The target surface that this nanobody covers is a patch of β-strands and neighbouring loops on a bacterial DUF4160 domain-containing protein. It mixes aromatic and aliphatic side chains with charges of both signs.

Target sequence: MPTILRKNGFRFFFYSREGAEPPHIHVIGRGGEMKIWLDPIEIAAVYRLVAKDQREVLRITKENVRLLLNSWKDWHESDSEEN

Starting nanobody: QVQLVESGGGLVQAGGSLRLSCAASGRPLSDLGMGWFRQAQGKEREFVATITAIGGTTYYTNSVKGRFTISRDDATNTVYLQMNSLKPEDTAIYYCAAIGESLFALTTDENEYDYWGQGTQVTVSS

Co-folded model of the target and the binder:
């Protein structure tokens, strides 16, 4: 599972093969985890992150959405041509 | 750190049902994403089903969808695979596997599972 970005104590990564799910990112840090859809950006799940941390993760995700989406597509689409 | 022990395998006629169990120890099941894989003789191990640690979201390979159900019982630290409408092509060694890093993972890639059981044989006669 490639790490795409580390920022402010959070690690942004995805798994290599996640079935037919839309583009998303897993974020682990500060004792919790988030799963975030990337197109459009929307929280899919949250575990043990307070609202302040959730807002910070969303801000970082929005600021880096082009990097995250391109990395998702490069990894998942170049390997299997999934659409 | 995590041990997984499968049980419930055996010989069953086509069209029949079987329930596999996977007992986990070392960590609470609520910390583990769980999956089932299988390997037929002479073939590579393939993904069957997965369930997230939290939320209970499931994903199945197409050939078992509608026939197999993965479930978890966190109170007994046990994961199940209910297999209905069994076919001879379901004959394989079935492996339980766990992901310890992510609570929301639904990966089908065996290399992303951290812990593995030793397997239980399922044989479906025609």
């Amino acid at each position: 599972m490639p790490t795409i970005l580390r920022k402010n104590g959070f690690r942004f990564f995805f798994y290599s093969r996640e079935g037919a799910e839309p583009p998303h990112i897993h974020v682990i840090g500060r004792g919790g985890e988030m799963k975030i859809w990337l197109d459009p950006i929307e929280i899919a799940a949250v575990y043990r992150l307070v609202a302040k941390d959730q807002r910070e993760v969303l801000r970082i995700t929005k600021e880096n959405v082009r990097l995250l989406l391109n990395s998702w597509k490069d990894w998942h689409e170049s390997d299997s041509e999934e659409n | 750190q995590v041990q997984l022990v499968e049980s419930g395998g055996g010989l069953v006629q086509a069209g029949g049902s079987l329930r596999l169990s996977c007992a986990a120890s070392g960590r609470p099941l609520s910390d583990l994403g769980m999956g089932w894989f299988r390997q037929a003789q002479g073939k590579e191990r393939e993904f069957v089903a997965t369930i997230t640690a939290i939320g209970g979201t499931t994903y199945y390979t197409n050939s078992v969808k509608g026939r197999f159900t993965i479930s978890r019982d966190d109170a007994t630290n046990t994961v199940y695979l209910q297999m209905n409408s069994l076919k001879p092509e379901d004959t394989a060694i079935y492996y339980c596997a766990a992901i310890g890093e992510s609570l929301f993972a639904l990966t089908t890639d065996e290399n992303e599972y951290d812990y593995w059981g030793q397997g239980t044989q399922v044989t479906v006669s025609s």

Nanobody residues are numbered sequentially along the chain, not by an antibody scheme. All structures and effects on binding here come from a computer model's assessment of the interface, not from measurement. Each step is compared with the working design, the best so far. Initially that is the starting nanobody, which the model cannot place reliably on the target.

Step 1 pairs F104Q with E112R, both in the nanobody's CDR3, and predicted binding is weaker. One mutation trades an aromatic ring for a polar amide and the other reverses a charge. Neither design has a dependable pose, and the two effects cannot be separated.

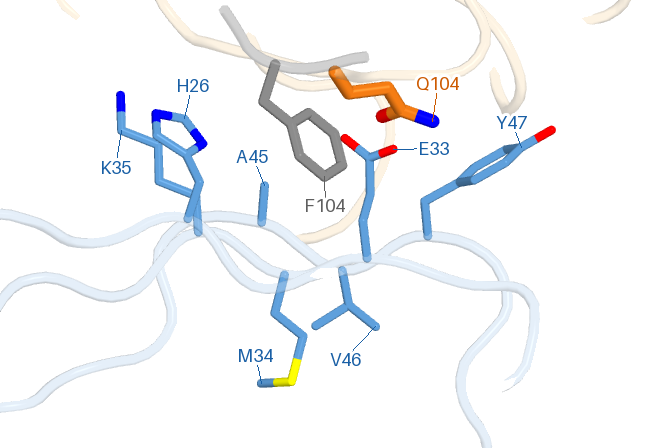
Binder mutation F104Q near target E33, M34, K35 and Y47, with the old side chain gray, the new one orange and target residues blue. Here and below, any dashes link polar atoms that lie close in one sampled model; the text counts only contacts that most of the models share.

Step 2, A105G in CDR3, leaves predicted binding about the same. Glycine removes a methyl group and frees the backbone, but the pose stays uncertain. The working design keeps alanine.

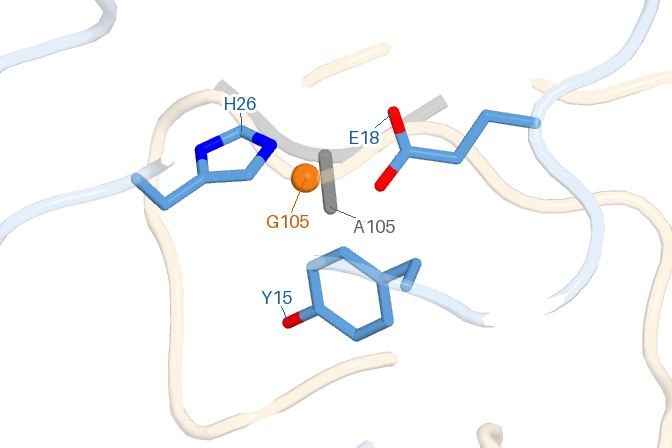
Binder mutation A105G with target Y15, E18 and H26.

In step 3, the CDR3 mutation E101H is predicted to weaken binding. A flexible acid becomes a mostly neutral ring. The charge may matter, though there are no trustworthy contacts to show it.

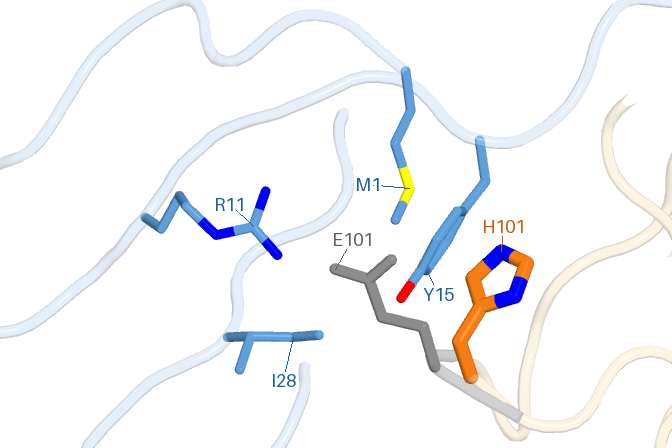
Binder mutation E101H with target M1, R11, Y15 and I28.

Step 4 tries E101D, and predicted binding is weaker. Aspartate keeps the charge on a side chain one carbon shorter, so charge alone seems insufficient. Reach may count too, but the placement remains unresolved and E101 stays.

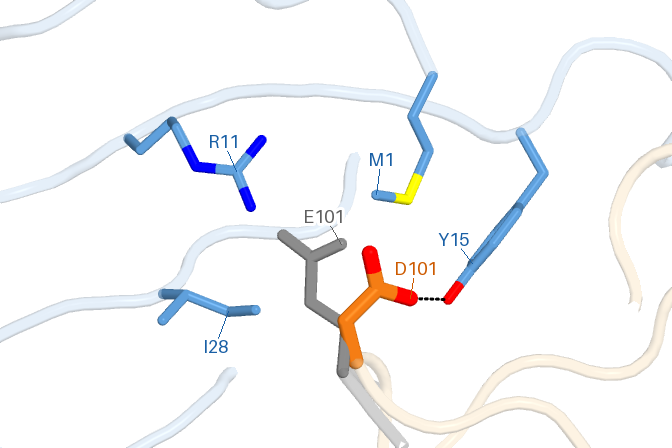
Binder mutation E101D with target M1, R11, Y15 and I28.

Step 5 makes S102R in CDR3, which is predicted to weaken binding. A long, positive side chain replaces a small hydroxyl-bearing one. Without a settled pose, size and charge are both possible causes.

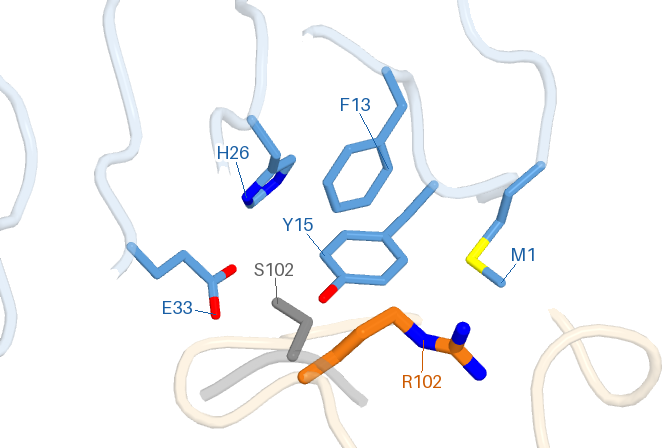
Binder mutation S102R with target F13, Y15, H26 and E33.

With F104Y in step 6, predicted binding is weaker. The ring survives and gains only a hydroxyl, which can be costly to bury without a partner. That is conjecture, since neither version docks convincingly.

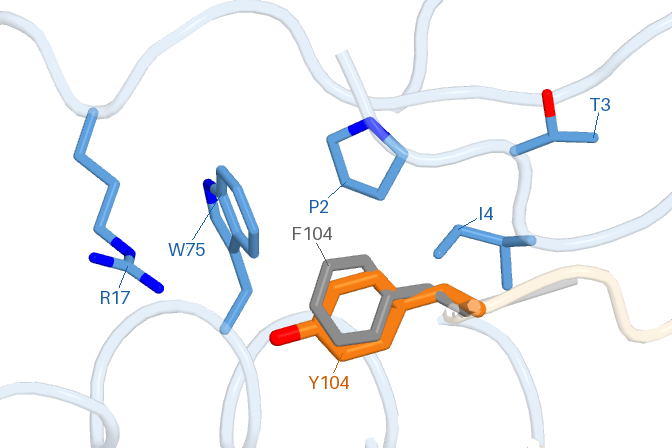
Binder mutation F104Y with target P2, T3, I4, R17 and W75, the old binder laid onto the new pose.

Step 7 turns to CDR2 with Y59F, and predicted binding is essentially unchanged. The hydroxyl seems to matter little while the complex is so poorly defined. Y59 is retained.

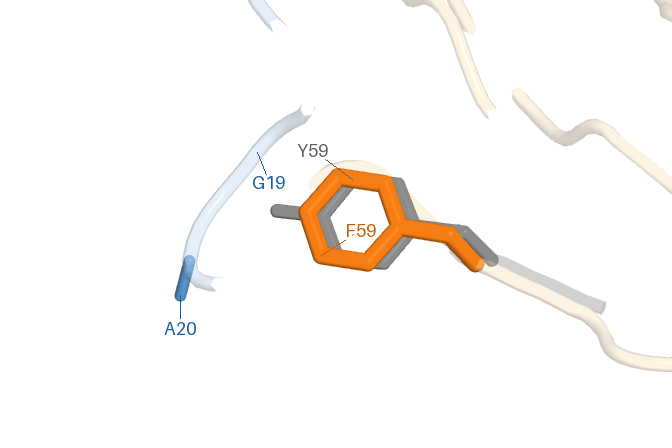
Binder mutation Y59F with target G19 and A20.

In step 8, S102I is predicted to weaken binding, and the pose is still unreliable. Isoleucine and arginine differ greatly, but both are larger than serine and lack its hydroxyl. This suggests that the position favors something small and polar.

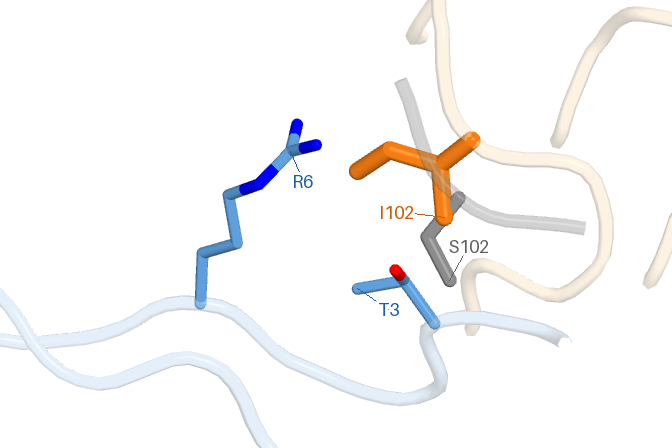
Binder mutation S102I with target T3 and R6, the old binder laid onto the new pose.

Step 9 combines L103Y and E112D in CDR3, and predicted binding is stronger. The nanobody now takes a well-defined position. Its Y103 rests against target E33 and Y47 and hydrogen-bonds to E33 through its own backbone. Its D112 lies against target Y15 and S16, hydrogen-bonding to the S16 side chain and to the backbones of M1 and S16.

An aromatic ring plausibly suits the neighbouring target tyrosine, and a short acid can accept hydrogen bonds from a nearby loop. This step cannot divide the credit, and both mutations enter the working design.

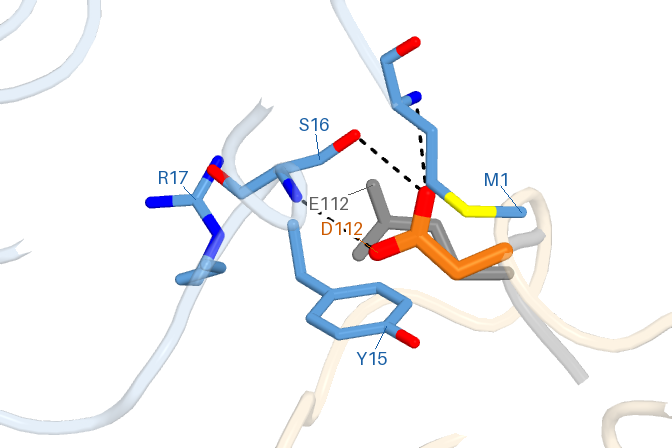
Binder mutation E112D with target M1, Y15, S16 and R17.

Step 10 introduces I99N in CDR3, which is predicted to strengthen binding. Isoleucine only leans on target Y15, whereas asparagine hydrogen-bonds to it. Elsewhere, binder E101 gains a salt bridge to target R11 and contact with M1, and binder S102 switches from hydrogen-bonding with Y15 to packing against it. Binder D109 loses contact with target S16, and D112 loses its bond to the M1 backbone.

The gain may come from this wider rearrangement as much as from the amide itself. The salt bridge also offers a possible reason why histidine and the shorter aspartate fared poorly at 101. N99 is carried forward.

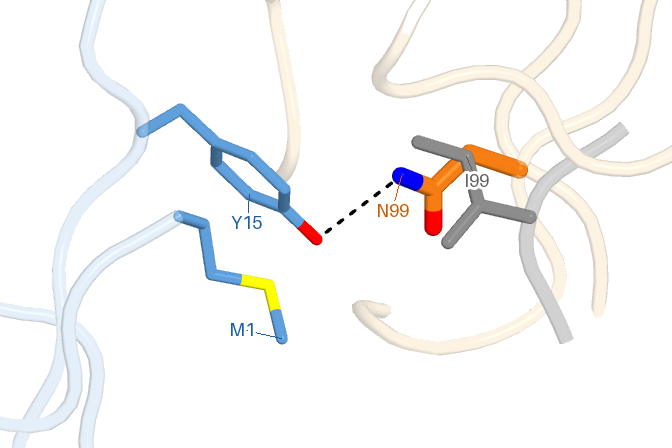
Binder mutation I99N with target M1 and Y15.

After T107S in step 11, another CDR3 mutation, predicted binding is weaker. Threonine touches target Y15 and hydrogen-bonds to the R17 backbone, while serine keeps only the Y15 contact. Both have a hydroxyl, so threonine's methyl group may help hold it in position. T107 stays.

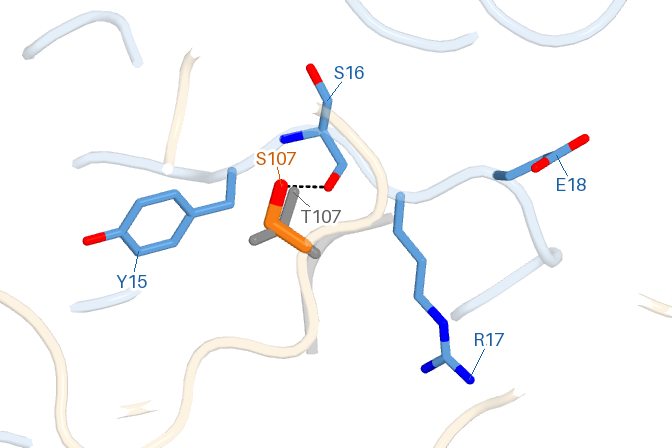
Binder mutation T107S with target Y15, S16, R17 and E18.

Step 12 is the reversion Y103L, and predicted binding is much weaker. Leucine keeps the backbone hydrogen bond to target E33 and still touches Y47, so the contacts do not explain the drop. The broader, more rigid ring may fit Y47 better or steady the loop. Tested on its own, Y103 proves important to the prediction, and it remains.

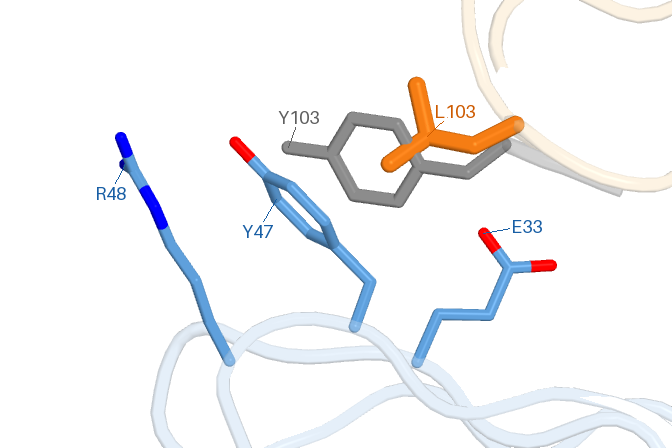
Binder mutation Y103L with target E33, Y47 and R48.

In step 13, G33A in the nanobody's CDR1 is predicted to strengthen binding. Neither residue makes a lasting contact with the target, so any effect is presumably indirect. Alanine may restrict the backbone or support the binding loops. A33 joins the working design.

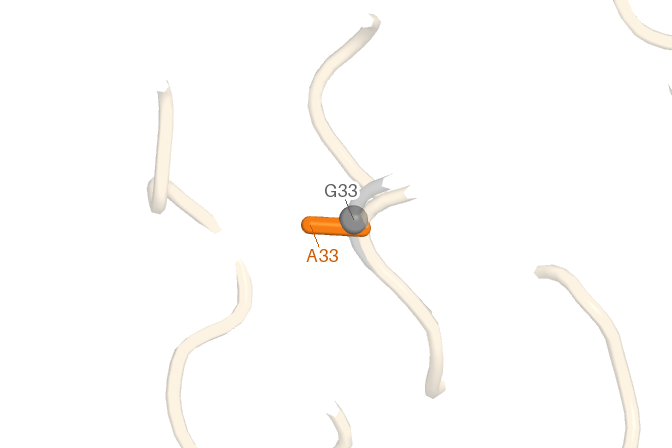
Binder mutation G33A, with no target residue close enough to be drawn.

Step 14, S102Y, is predicted to weaken binding sharply. Serine sits against target Y15 and hydrogen-bonds to H26 and E33, while the tyrosine variant has no reliable pose. Tyrosine also has a hydroxyl, but carries it far from the backbone on a bulky ring. As with arginine and isoleucine, a tight polar site would account for the result.

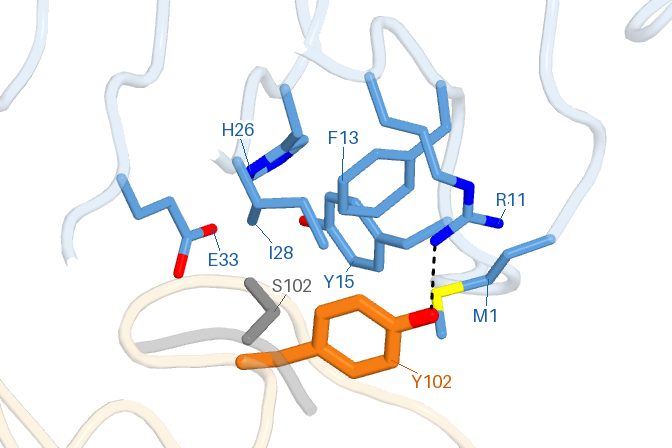
Binder mutation S102Y with target F13, Y15, H26 and E33.

Step 15 couples S102N with A105R, and predicted binding is far weaker. In the working design both positions lie against target Y15, with S102 also bonded to H26 and E33. With the larger side chains, the model can no longer place the nanobody with confidence. Crowding around Y15 is plausible, but either mutation could be responsible, and neither is kept.

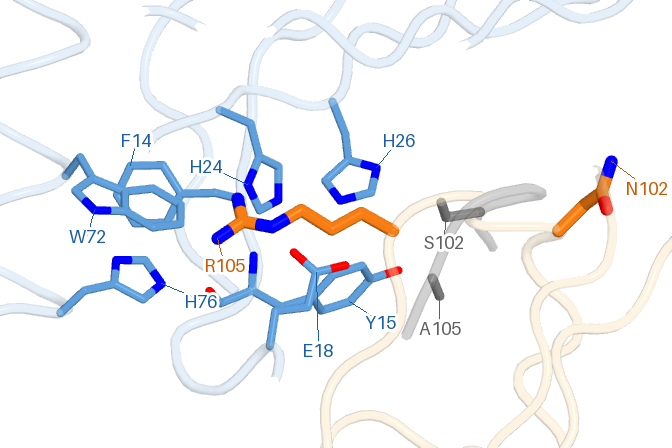
Binder mutations S102N and A105R with target Y15, E18, H24 and H26, the variant laid onto the earlier design's pose.

Step 16 applies Y103L and T107S together, and predicted binding is much weaker. Position 103 keeps its contacts with target E33 and Y47, and position 107 keeps both the Y15 contact and the bond to the R17 backbone. The contacts offer no explanation, though the drop agrees with Y103L alone. Serine evidently can make the R17 bond, so its loss in step 11 is only a tentative reason for that outcome.

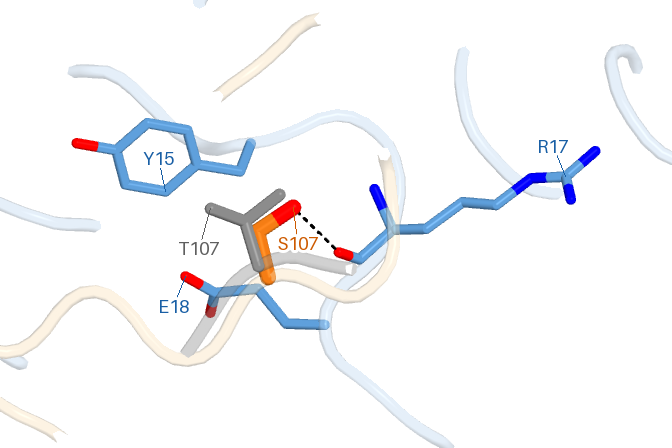
Binder mutation T107S with target Y15, R17 and E18.

The best design overall is the one from step 13, carrying G33A, I99N, L103Y and E112D. Its modelled interface is well defined, and its predicted binding is far stronger than that of the starting nanobody.

Final nanobody: QVQLVESGGGLVQAGGSLRLSCAASGRPLSDLAMGWFRQAQGKEREFVATITAIGGTTYYTNSVKGRFTISRDDATNTVYLQMNSLKPEDTAIYYCAANGESYFALTTDENDYDYWGQGTQVTVSS

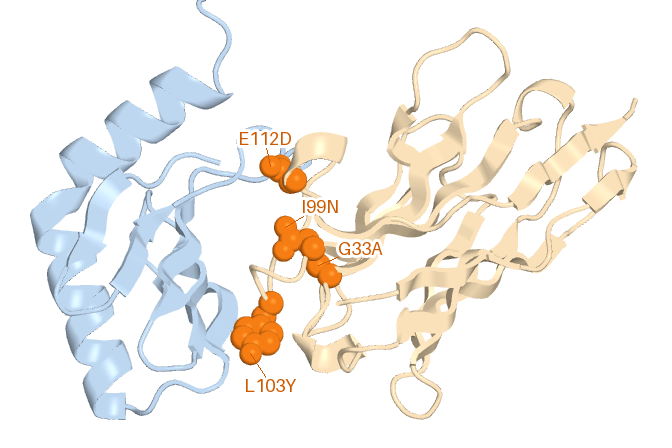
The whole final complex, with the target pale blue, the binder pale orange and the side chains that differ from the start as orange spheres.

The predictions favor a binder whose CDR3 surrounds target Y15, with N99 hydrogen-bonding to it and S102, A105, T107 and D112 packed against it. Position 102 appears to need a small hydroxyl side chain for target H26 and E33, and position 101 an acid long enough to reach R11. Threonine is preferred at 107, where it bonds to the R17 backbone, while binder L106, T108 and D109 add contacts along target R17 and E18. Aspartate at 112 is part of the best design but is never tested alone.

Around target Y47, the predictions favor aromatic side chains. Binder Y103 meets Y47 and E33, and F104 covers the strand surface formed by E33 to K35 and A45 to Y47. CDR2 adds I54 against target Y47 and Y59 against G19, and away from the interface alanine is preferred to glycine at binder position 33.

The substitutions to avoid are bulky residues at 102, leucine at 103, serine at 107 and the pairing of N102 with R105. Histidine or aspartate at 101 and tyrosine at 104 are also disfavored, though that evidence comes from designs without a reliable pose.